Changes to a minibinder against bacterial DnaJ

Target, the molecular chaperone DnaJ: MTKRSETFLSLVHSDPANPLFRFSLGQCLLQEGKAQDALIHLEKAAAAKADWMMPKILLGKCYLALGQKEPAKVVLQEALQCAVSQGHEDPEAELRVLLSQL

Starting binder: MERRRRRRELAAIMRRLRREARRKGRSSLTKEELIDIYAFFGSFWGFSYDEAEELIEKSGPSPEELFELVMAMGEFYEKFLKQ

In silico complex, binder last:
């Protein structure tokens, strides 16, 4: 049975410029406990679209898994700004709670 | 009411995807339907439907690969729209 991360890595390899593939691979790697590897792909996804909240949220979670509290705060505050400006109420509420605990 | 409608749509889509995950070969979902689901998910969080659709069509993933992509994205959304 092929791991989901192997499938998504193949997709990234075939189209390295697709930020949605990068996001999905990063999500999958983080779920597998490979936070350092996930950072690489999530950074590329976030860089491709500055107002895209999802990779910033996952970047924050990667930094927290790696014990890097300050970079996590920075990127989660960026995600919060996206949520507020774009009207994403559920993510906004969760991000405010998360940030208050850091 | 748009947020409540999106939550109902997400729930219905995830029920269908999980049912299809139990089936061999995904016989009831076409590639076009999977692209539509992918683009719908992208439209929640910063991509327009057209942007997400164009990106995925250009890359040309197989139906099996696309199914895994939509499944993963839907699981992510469930964690934020859960409770």
């Amino acid at each position: 049975m092929t791991k989901r991360s192997e499938t998504f890595l193949s997709l990234v390899h075939s189209d390295p410029a697709n930020p949605l593939f990068r996001f999905s691979l990063g999500q999958c790697l983080l779920q597998e406990g490979k936070a350092q590897d996930a950072l690489i792909h999530l950074e590329k996804a976030a860089a491709a679209k500055a107002d895209w909240m999802m990779p910033k949220i996952l970047l924050g979670k990667c930094y927290l898994a790696l014990g890097q509290k300050e970079p996590a705060k920075v990127v989660l505050q960026e995600a919060l700004q996206c949520a507020v400006s774009q009207g994403h109420e559920d993510p906004e509420a969760e991000l405010r709670v998360l940030l208050s605990q850091l | 009411m748009e947020r409540r409608r999106r939550r109902r749509e997400l729930a219905a889509i995830m029920r269908r995807l999980r049912r299809e995950a139990r089936r061999k070969g995904r016989s009831s979902l076409t590639k076009e339907e999977l692209i539509d689901i992918y683009a719908f998910f992208g439209s929640f969080w910063g991509f327009s439907y057209d942007e997400a659709e164009e990106l995925i069509e250009k890359s040309g993933p197989s139906p099996e690969e696309l199914f895994e992509l939509v499944m993963a994205m839907g699981e992510f959304y469930e964690k934020f729209l859960k409770q």

The site was a mostly helical surface, with the target's hydrophobic Phe8, Leu11, Leu20, Phe21, Phe23 and Met54 bordered by its charged Arg4, Lys49 and Asp90. All structures and outcomes here were computed, and none was measured. Each candidate was compared with the working design, the best so far. Changed residues belong to the binder, and the residues they touch belong to the target.

1. E75D+L81K altered the binder's fourth helix, where Glu75 formed a salt bridge with Arg4 and Leu81 lay against Asp90. The pair was predicted to be harmful. Asp75 kept the bridge, but Lys81 only grazed Asp90, and the binder's Arg3 lost its salt bridge to that residue. The added positive charge thus gained no partner, and the lost bridge may explain the decline.

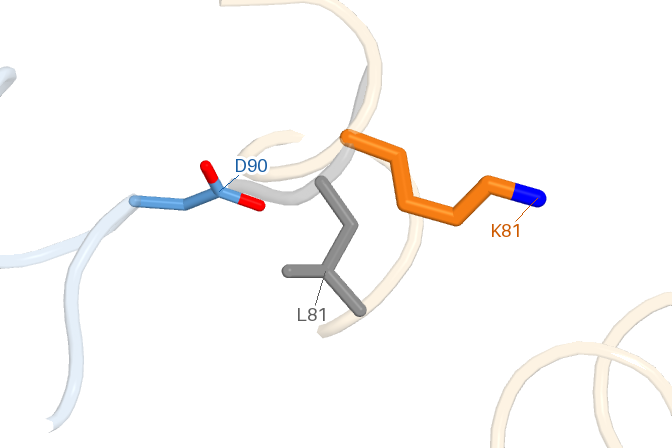
L81K near the target's Asp90, with the old side chain gray, the new one orange and target residues blue. Here and below, any dashes link polar atoms that lie close in one sampled model; the description keeps to bonds found in a majority of the models.

2. Y38W+F76L replaced Tyr38, which rested on Leu20 from the second helix, and Phe76, which met Phe23, Met54 and Leu58. The candidate scored about level with the working design and was not kept. Trp38 still covered Leu20, while Leu76 traded Leu58 for Gln27, suggesting that this patch did not require an aromatic ring at 76.

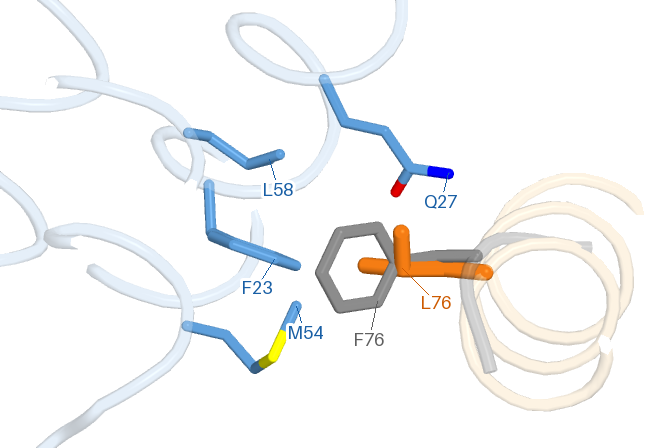
F76L among the target's Phe23, Gln27, Met54 and Leu58.

3. R3H+F47I+L69E+F80Y touched four contact points: Arg3 paired with Asp90; Phe47 met Leu20, Lys49 and Trp52; Leu69 sat against Phe8, Leu11 and Phe21; and Phe80 met Ile57, Pro91 and Glu94. It came out far behind in the prediction, with no reliable placement on the target. Burying a charge at 69 was a plausible cause, though the four changes could not be separated.

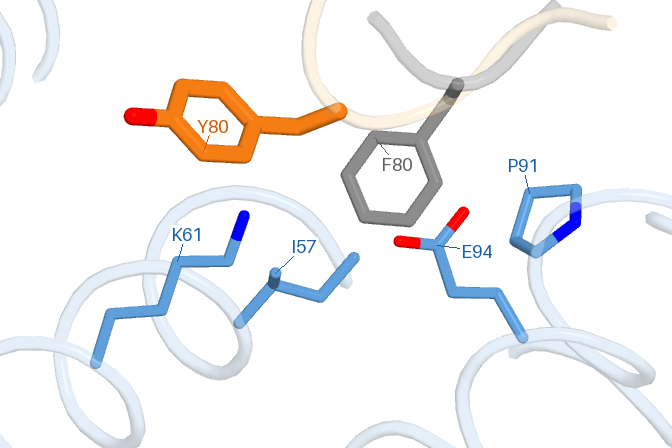
F80Y, laid onto the earlier design's pose, with the target's Ile57, Lys61, Pro91 and Glu94.

4. E51I+E68V removed two acids. Glu51 only brushed Lys49, whereas Glu68 bridged to Arg4 and leaned on Phe8. The result scored far below the working design, and its binding mode was uncertain. Neither replacement could pair with a basic residue, and valine suits helices poorly, so either effect may have contributed.

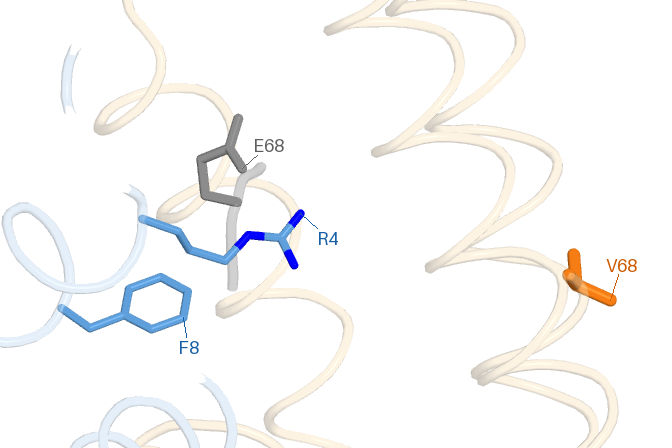
E68V, laid onto the earlier design's pose, beside the target's Arg4 and Phe8.

5. Y38E+F44L+E75S+Y77M changed Tyr38 on Leu20, Phe44 with its backbone hydrogen bond to His88, Glu75 on Arg4, and Tyr77 on Met54. The prediction put this candidate behind. Met77 retained Met54, but Glu38 and Ser75 had no stable partners, Leu44 only skimmed Leu20 and Trp52, and the binder's Arg3 again lost its bridge to Asp90. These combined losses probably outweighed the packing gained elsewhere.

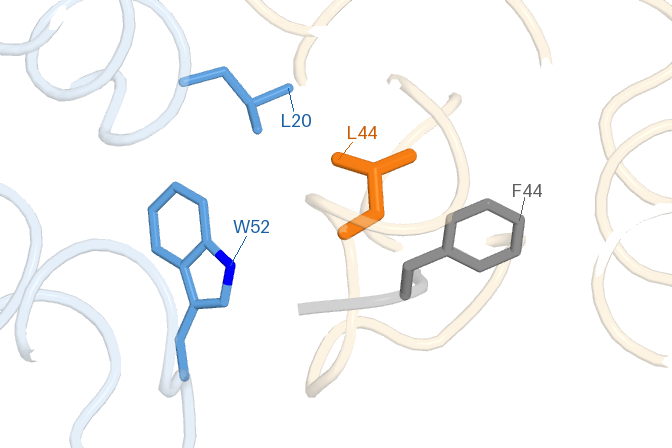
F44L near the target's Leu20 and Trp52, with the old binder laid onto the new pose.

6. In W45Q+S59A+M73W+F76L, the outgoing Trp45 had covered Met53, Met54 and Pro91, and Ser59 had hydrogen-bonded to Asp15 and Asn18 beside Phe21. Met73 had touched Met54, and Phe76 had met Phe23, Met54 and Leu58. The set was predicted to be helpful and became the working design. Gln45 packed against Phe23, Trp52 and Met54 and hydrogen-bonded to Trp52. Ala59 kept only Phe21, Trp73 reached Leu20 and Phe23 with a hydrogen bond to Ser24, and Leu76 sat as in candidate 2. Moving the large ring from 45 to 73 may have filled the hydrophobic center better, but no change was tested alone.

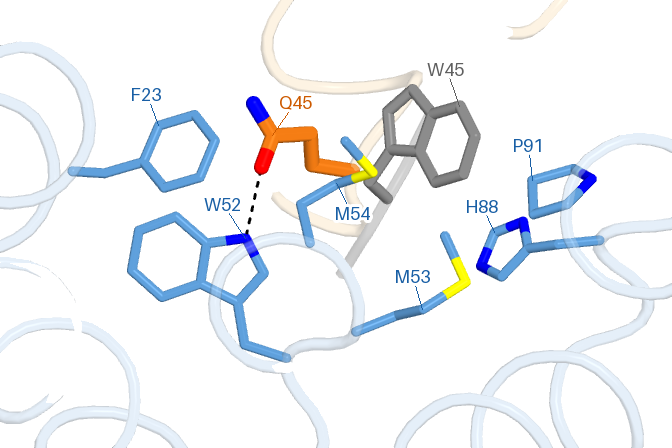
W45Q with the target's Phe23, Trp52, Met53, Met54, His88 and Pro91.

7. E68Y+L81I replaced Glu68, which held Arg4 and Phe8, and Leu81, next to Asp90. The pair was predicted to be harmless, without a clear gain, and was not adopted. Tyr68 spread across Lys3, Arg4, Thr7 and Phe8, while Ile81 hardly reached Asp90. The broad ring may have made up for the lost salt bridge, as the small valine of candidate 4 presumably could not.

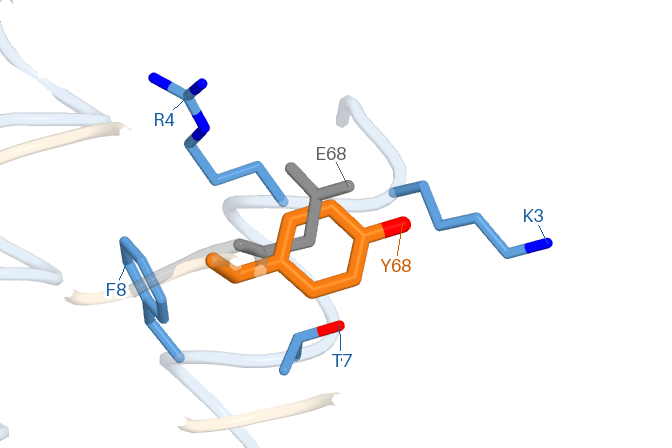
E68Y against the target's Lys3, Arg4, Thr7 and Phe8.

8. A72L+F80L altered two fourth-helix residues. Ala72 fitted against Arg4 and Phe8, its backbone hydrogen-bonded to Gln27, and Phe80 now met Met54, Ile57, Lys61 and Glu94. This candidate scored below the working design. Leu72 added packing with Ser24 and Gln27, while Leu80 gained Pro91 but lost Ile57 and Lys61. Crowding at 72 or poorer filling at 80 could have been responsible.

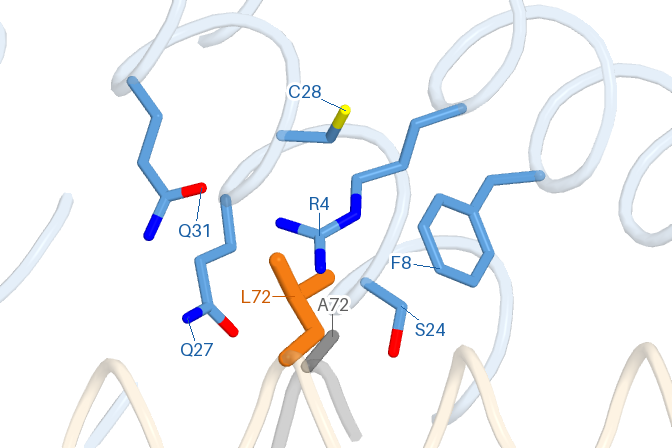
A72L among the target's Arg4, Phe8, Ser24, Gln27, Cys28 and Gln31.

9. I56L+E75Y+L76W+Q83H changed Ile56 on Phe21, Glu75 on Arg4, Leu76 on Phe23, Gln27 and Met54, and Gln83, barely within reach of Asp90. It was predicted to be very harmful. Leu56 and His83 behaved like their predecessors, and Trp76 added Leu58 and a hydrogen bond to Gln27. However, Tyr75 only grazed Gln27 and Gln31, and the binder's Ala72 also lost Arg4. Weakened contact with that arginine likely mattered.

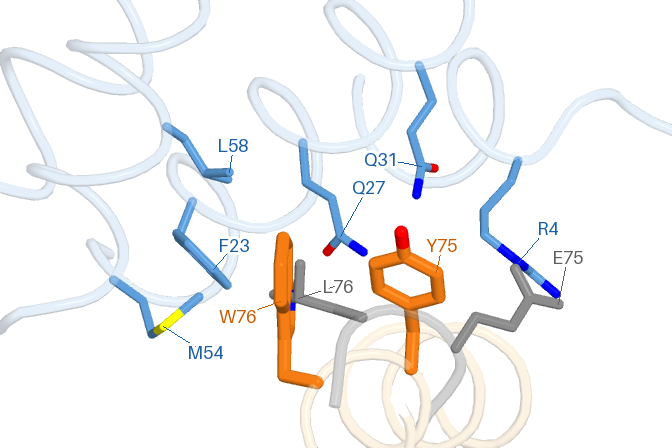
L76W and E75Y with the target's Arg4, Phe23, Gln27, Gln31, Met54 and Leu58.

10. F44D+G46M+A59L+L69V involved Phe44 and Gly46, lightly touching His88 and Lys49 respectively, Ala59 on Phe21, and Leu69 on Phe8, Leu11 and Phe21. The candidate came out far behind, and the prediction gave no trustworthy pose. Shortening residue 69 might have left a hydrophobic gap, and replacing the glycine might have strained its loop, but the cause remained unresolved.

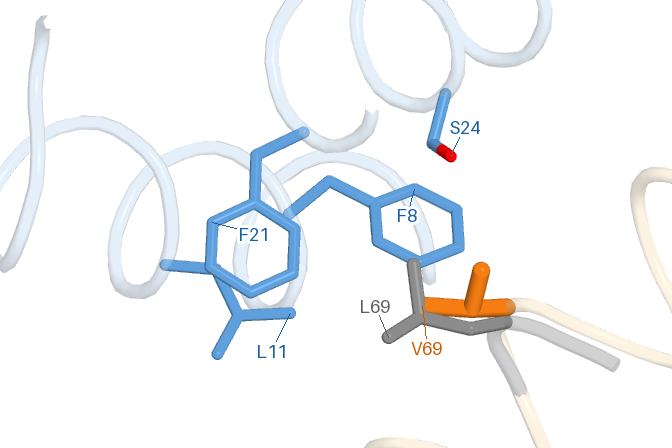
L69V with the target's Phe8, Leu11, Phe21 and Ser24.

11. A72V+F80I returned to Ala72, beside Arg4, Phe8 and Gln27, and Phe80, on Met54, Ile57, Lys61 and Glu94. The changes were predicted to be harmful. Val72 added packing with Gln27 and Cys28, while Ile80 reached only Met54 and Pro91. As in candidate 8, a larger residue 72 came with a loss of Ile57 at 80, so either position could have carried the cost.

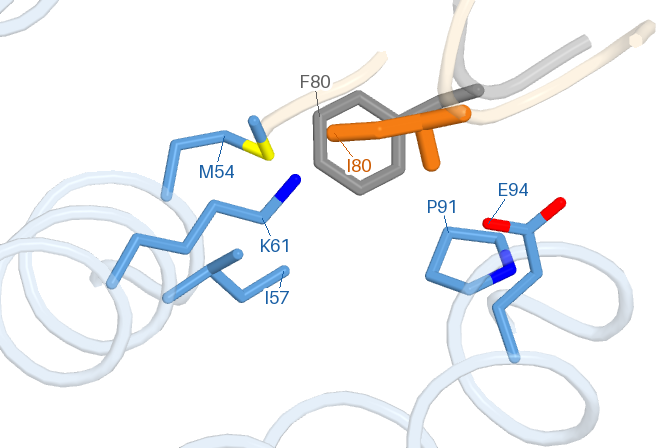
F80I with the target's Met54, Ile57, Lys61, Pro91 and Glu94.

12. Q45A+I56M+A59E+K79F replaced Gln45, which met Phe23, Trp52 and Met54; Ile56 and Ala59, both on Phe21; and Lys79, which skimmed Glu94. It scored below the working design. Met56 added Leu20 and Phe79 brushed Lys61, but Ala45 retained only packing with Trp52, without the hydrogen bond, and Glu59 sat close to Asp15. Lost contact at 45 and repulsion between the two acids were likely costs.

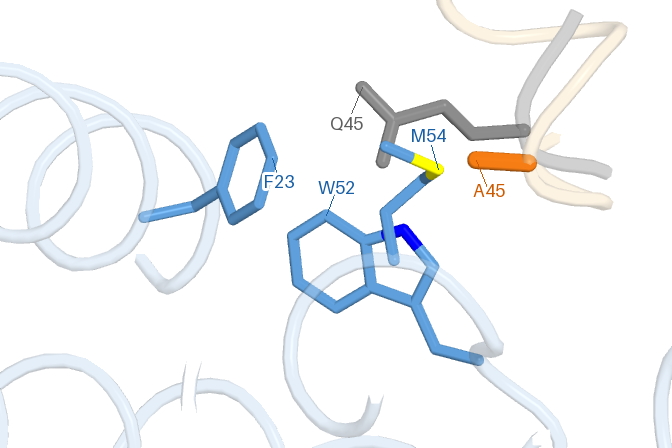
Q45A near the target's Phe23, Trp52 and Met54.

13. F47M+L81T changed the loop residue Phe47, on Leu20, Lys49 and Trp52, together with Leu81, on Asp90. The pair came out ahead in the prediction and was carried forward. Met47 kept all three partners, and Thr81 scarcely touched Asp90. The binder's Gln45 gained a backbone-to-backbone hydrogen bond with Met54, and its Glu51 a salt bridge with Lys49, although its Trp73 lost the bond to Ser24. Flexible methionine may have let the loop settle more closely, but a contribution from Thr81 could not be excluded.

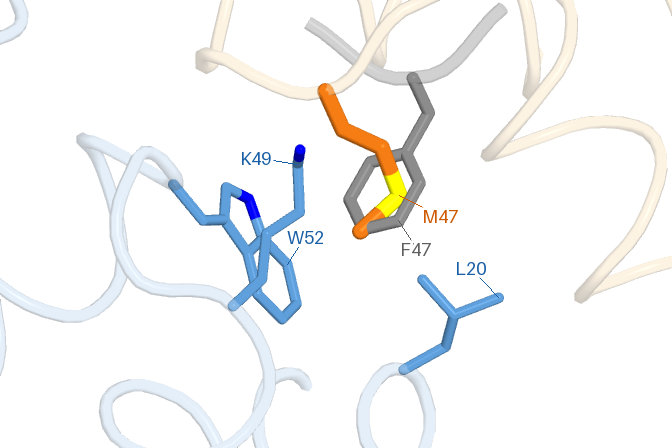
F47M against the target's Leu20, Lys49 and Trp52.

14. I56K+A59G+A72K+E75T altered Ile56, now on Leu20; Ala59, on Phe21; Ala72, beside Arg4, Phe8 and Gln27; and Glu75, bridged to Arg4. The prediction placed it far below the working design and could not position it with confidence. Adding a lysine near Arg4 while removing an acid was probably unfavorable, as was putting a charge against Leu20.

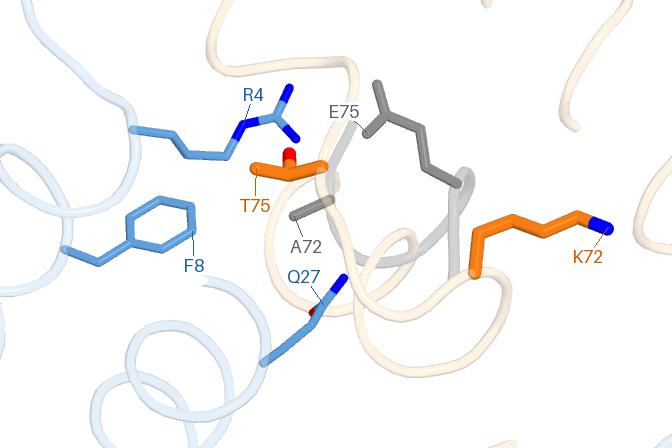
A72K and E75T, laid onto the earlier design's pose, with the target's Arg4, Phe8 and Gln27.

15. A72V+L76M changed Ala72, in that same spot, and Leu76, which touched Phe23, Gln27, Met54 and Leu58. The combination was predicted to be strongly harmful. Val72 added packing with Gln27, and Met76 lost Leu58. Farther away, the binder's Gln45 lost its backbone bond to Met54 and its Met47 lost Lys49. With Phe80 intact this time, the result strengthened the suspicion that extra bulk at 72 disturbed the fit, though Met76 could have shared the blame.

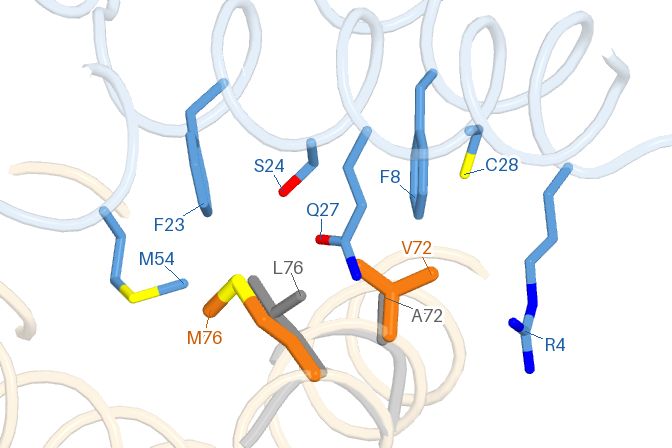
A72V and L76M with the target's Arg4, Phe8, Phe23, Ser24, Gln27, Cys28 and Met54.

16. G46V+E51Y+A52T+F80E replaced Gly46, which skirted the target's loops around Trp52 and His88; Glu51, paired with Lys49; Ala52, just reaching Leu20; and Phe80, on Met54, Ile57, Asp90, Pro91 and Glu94. It scored far below the working design, with no dependable pose. An acid at 80 would face Asp90 and Glu94, a likely penalty alongside the loss of the loop glycine and the Lys49 bridge.

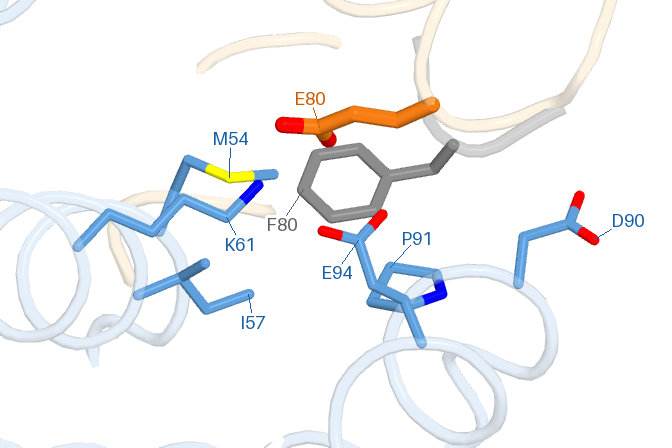
F80E, laid onto the earlier design's pose, with the target's Met54, Ile57, Lys61, Asp90, Pro91 and Glu94.

The best design was candidate 13, carrying W45Q+F47M+S59A+M73W+F76L+L81T. It scored far above the starting binder, with a confidently predicted interface.

Final binder: MERRRRRRELAAIMRRLRREARRKGRSSLTKEELIDIYAFFGSFQGMSYDEAEELIEKAGPSPEELFELVMAWGELYEKFTKQ

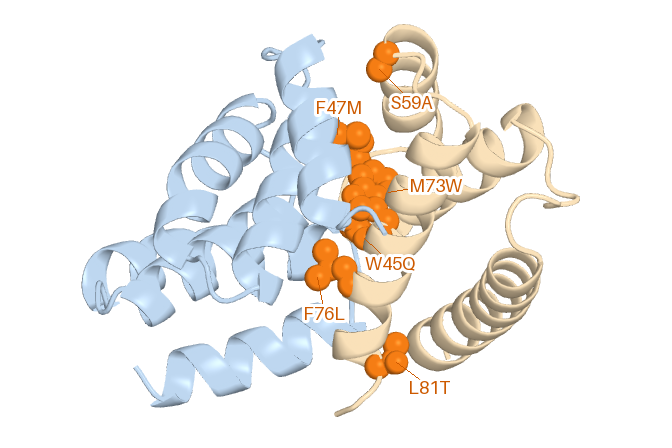
The final complex, with the target pale blue, the binder pale orange and side chains that differ from the start as orange spheres.

The predictions favored a hydrophobic face on the binder's fourth helix: Leu69 against the target's Phe8, Leu11 and Phe21, Trp73 against Leu20 and Phe23, Leu76 against Phe23, Met54 and Leu58, and Phe80 against Met54, Ile57 and Pro91. They also favored small alanines at binder positions 59 and 72, and the Gln45, Gly46, Met47 stretch beside the target's Trp52 and Met54. Around the rim, the binder's Glu68 and Glu75 paired with Arg4, its Glu51 with Lys49, and its Arg3 and Arg7 with Asp90, although tyrosine was tolerated at 68.

The predictions argued against enlarging residue 72, replacing Leu69, Phe80 or Gly46, removing the acid at 75, and placing charges against hydrophobic patches or like charges. Because changes always came in groups, these preferences for individual positions remained inferences.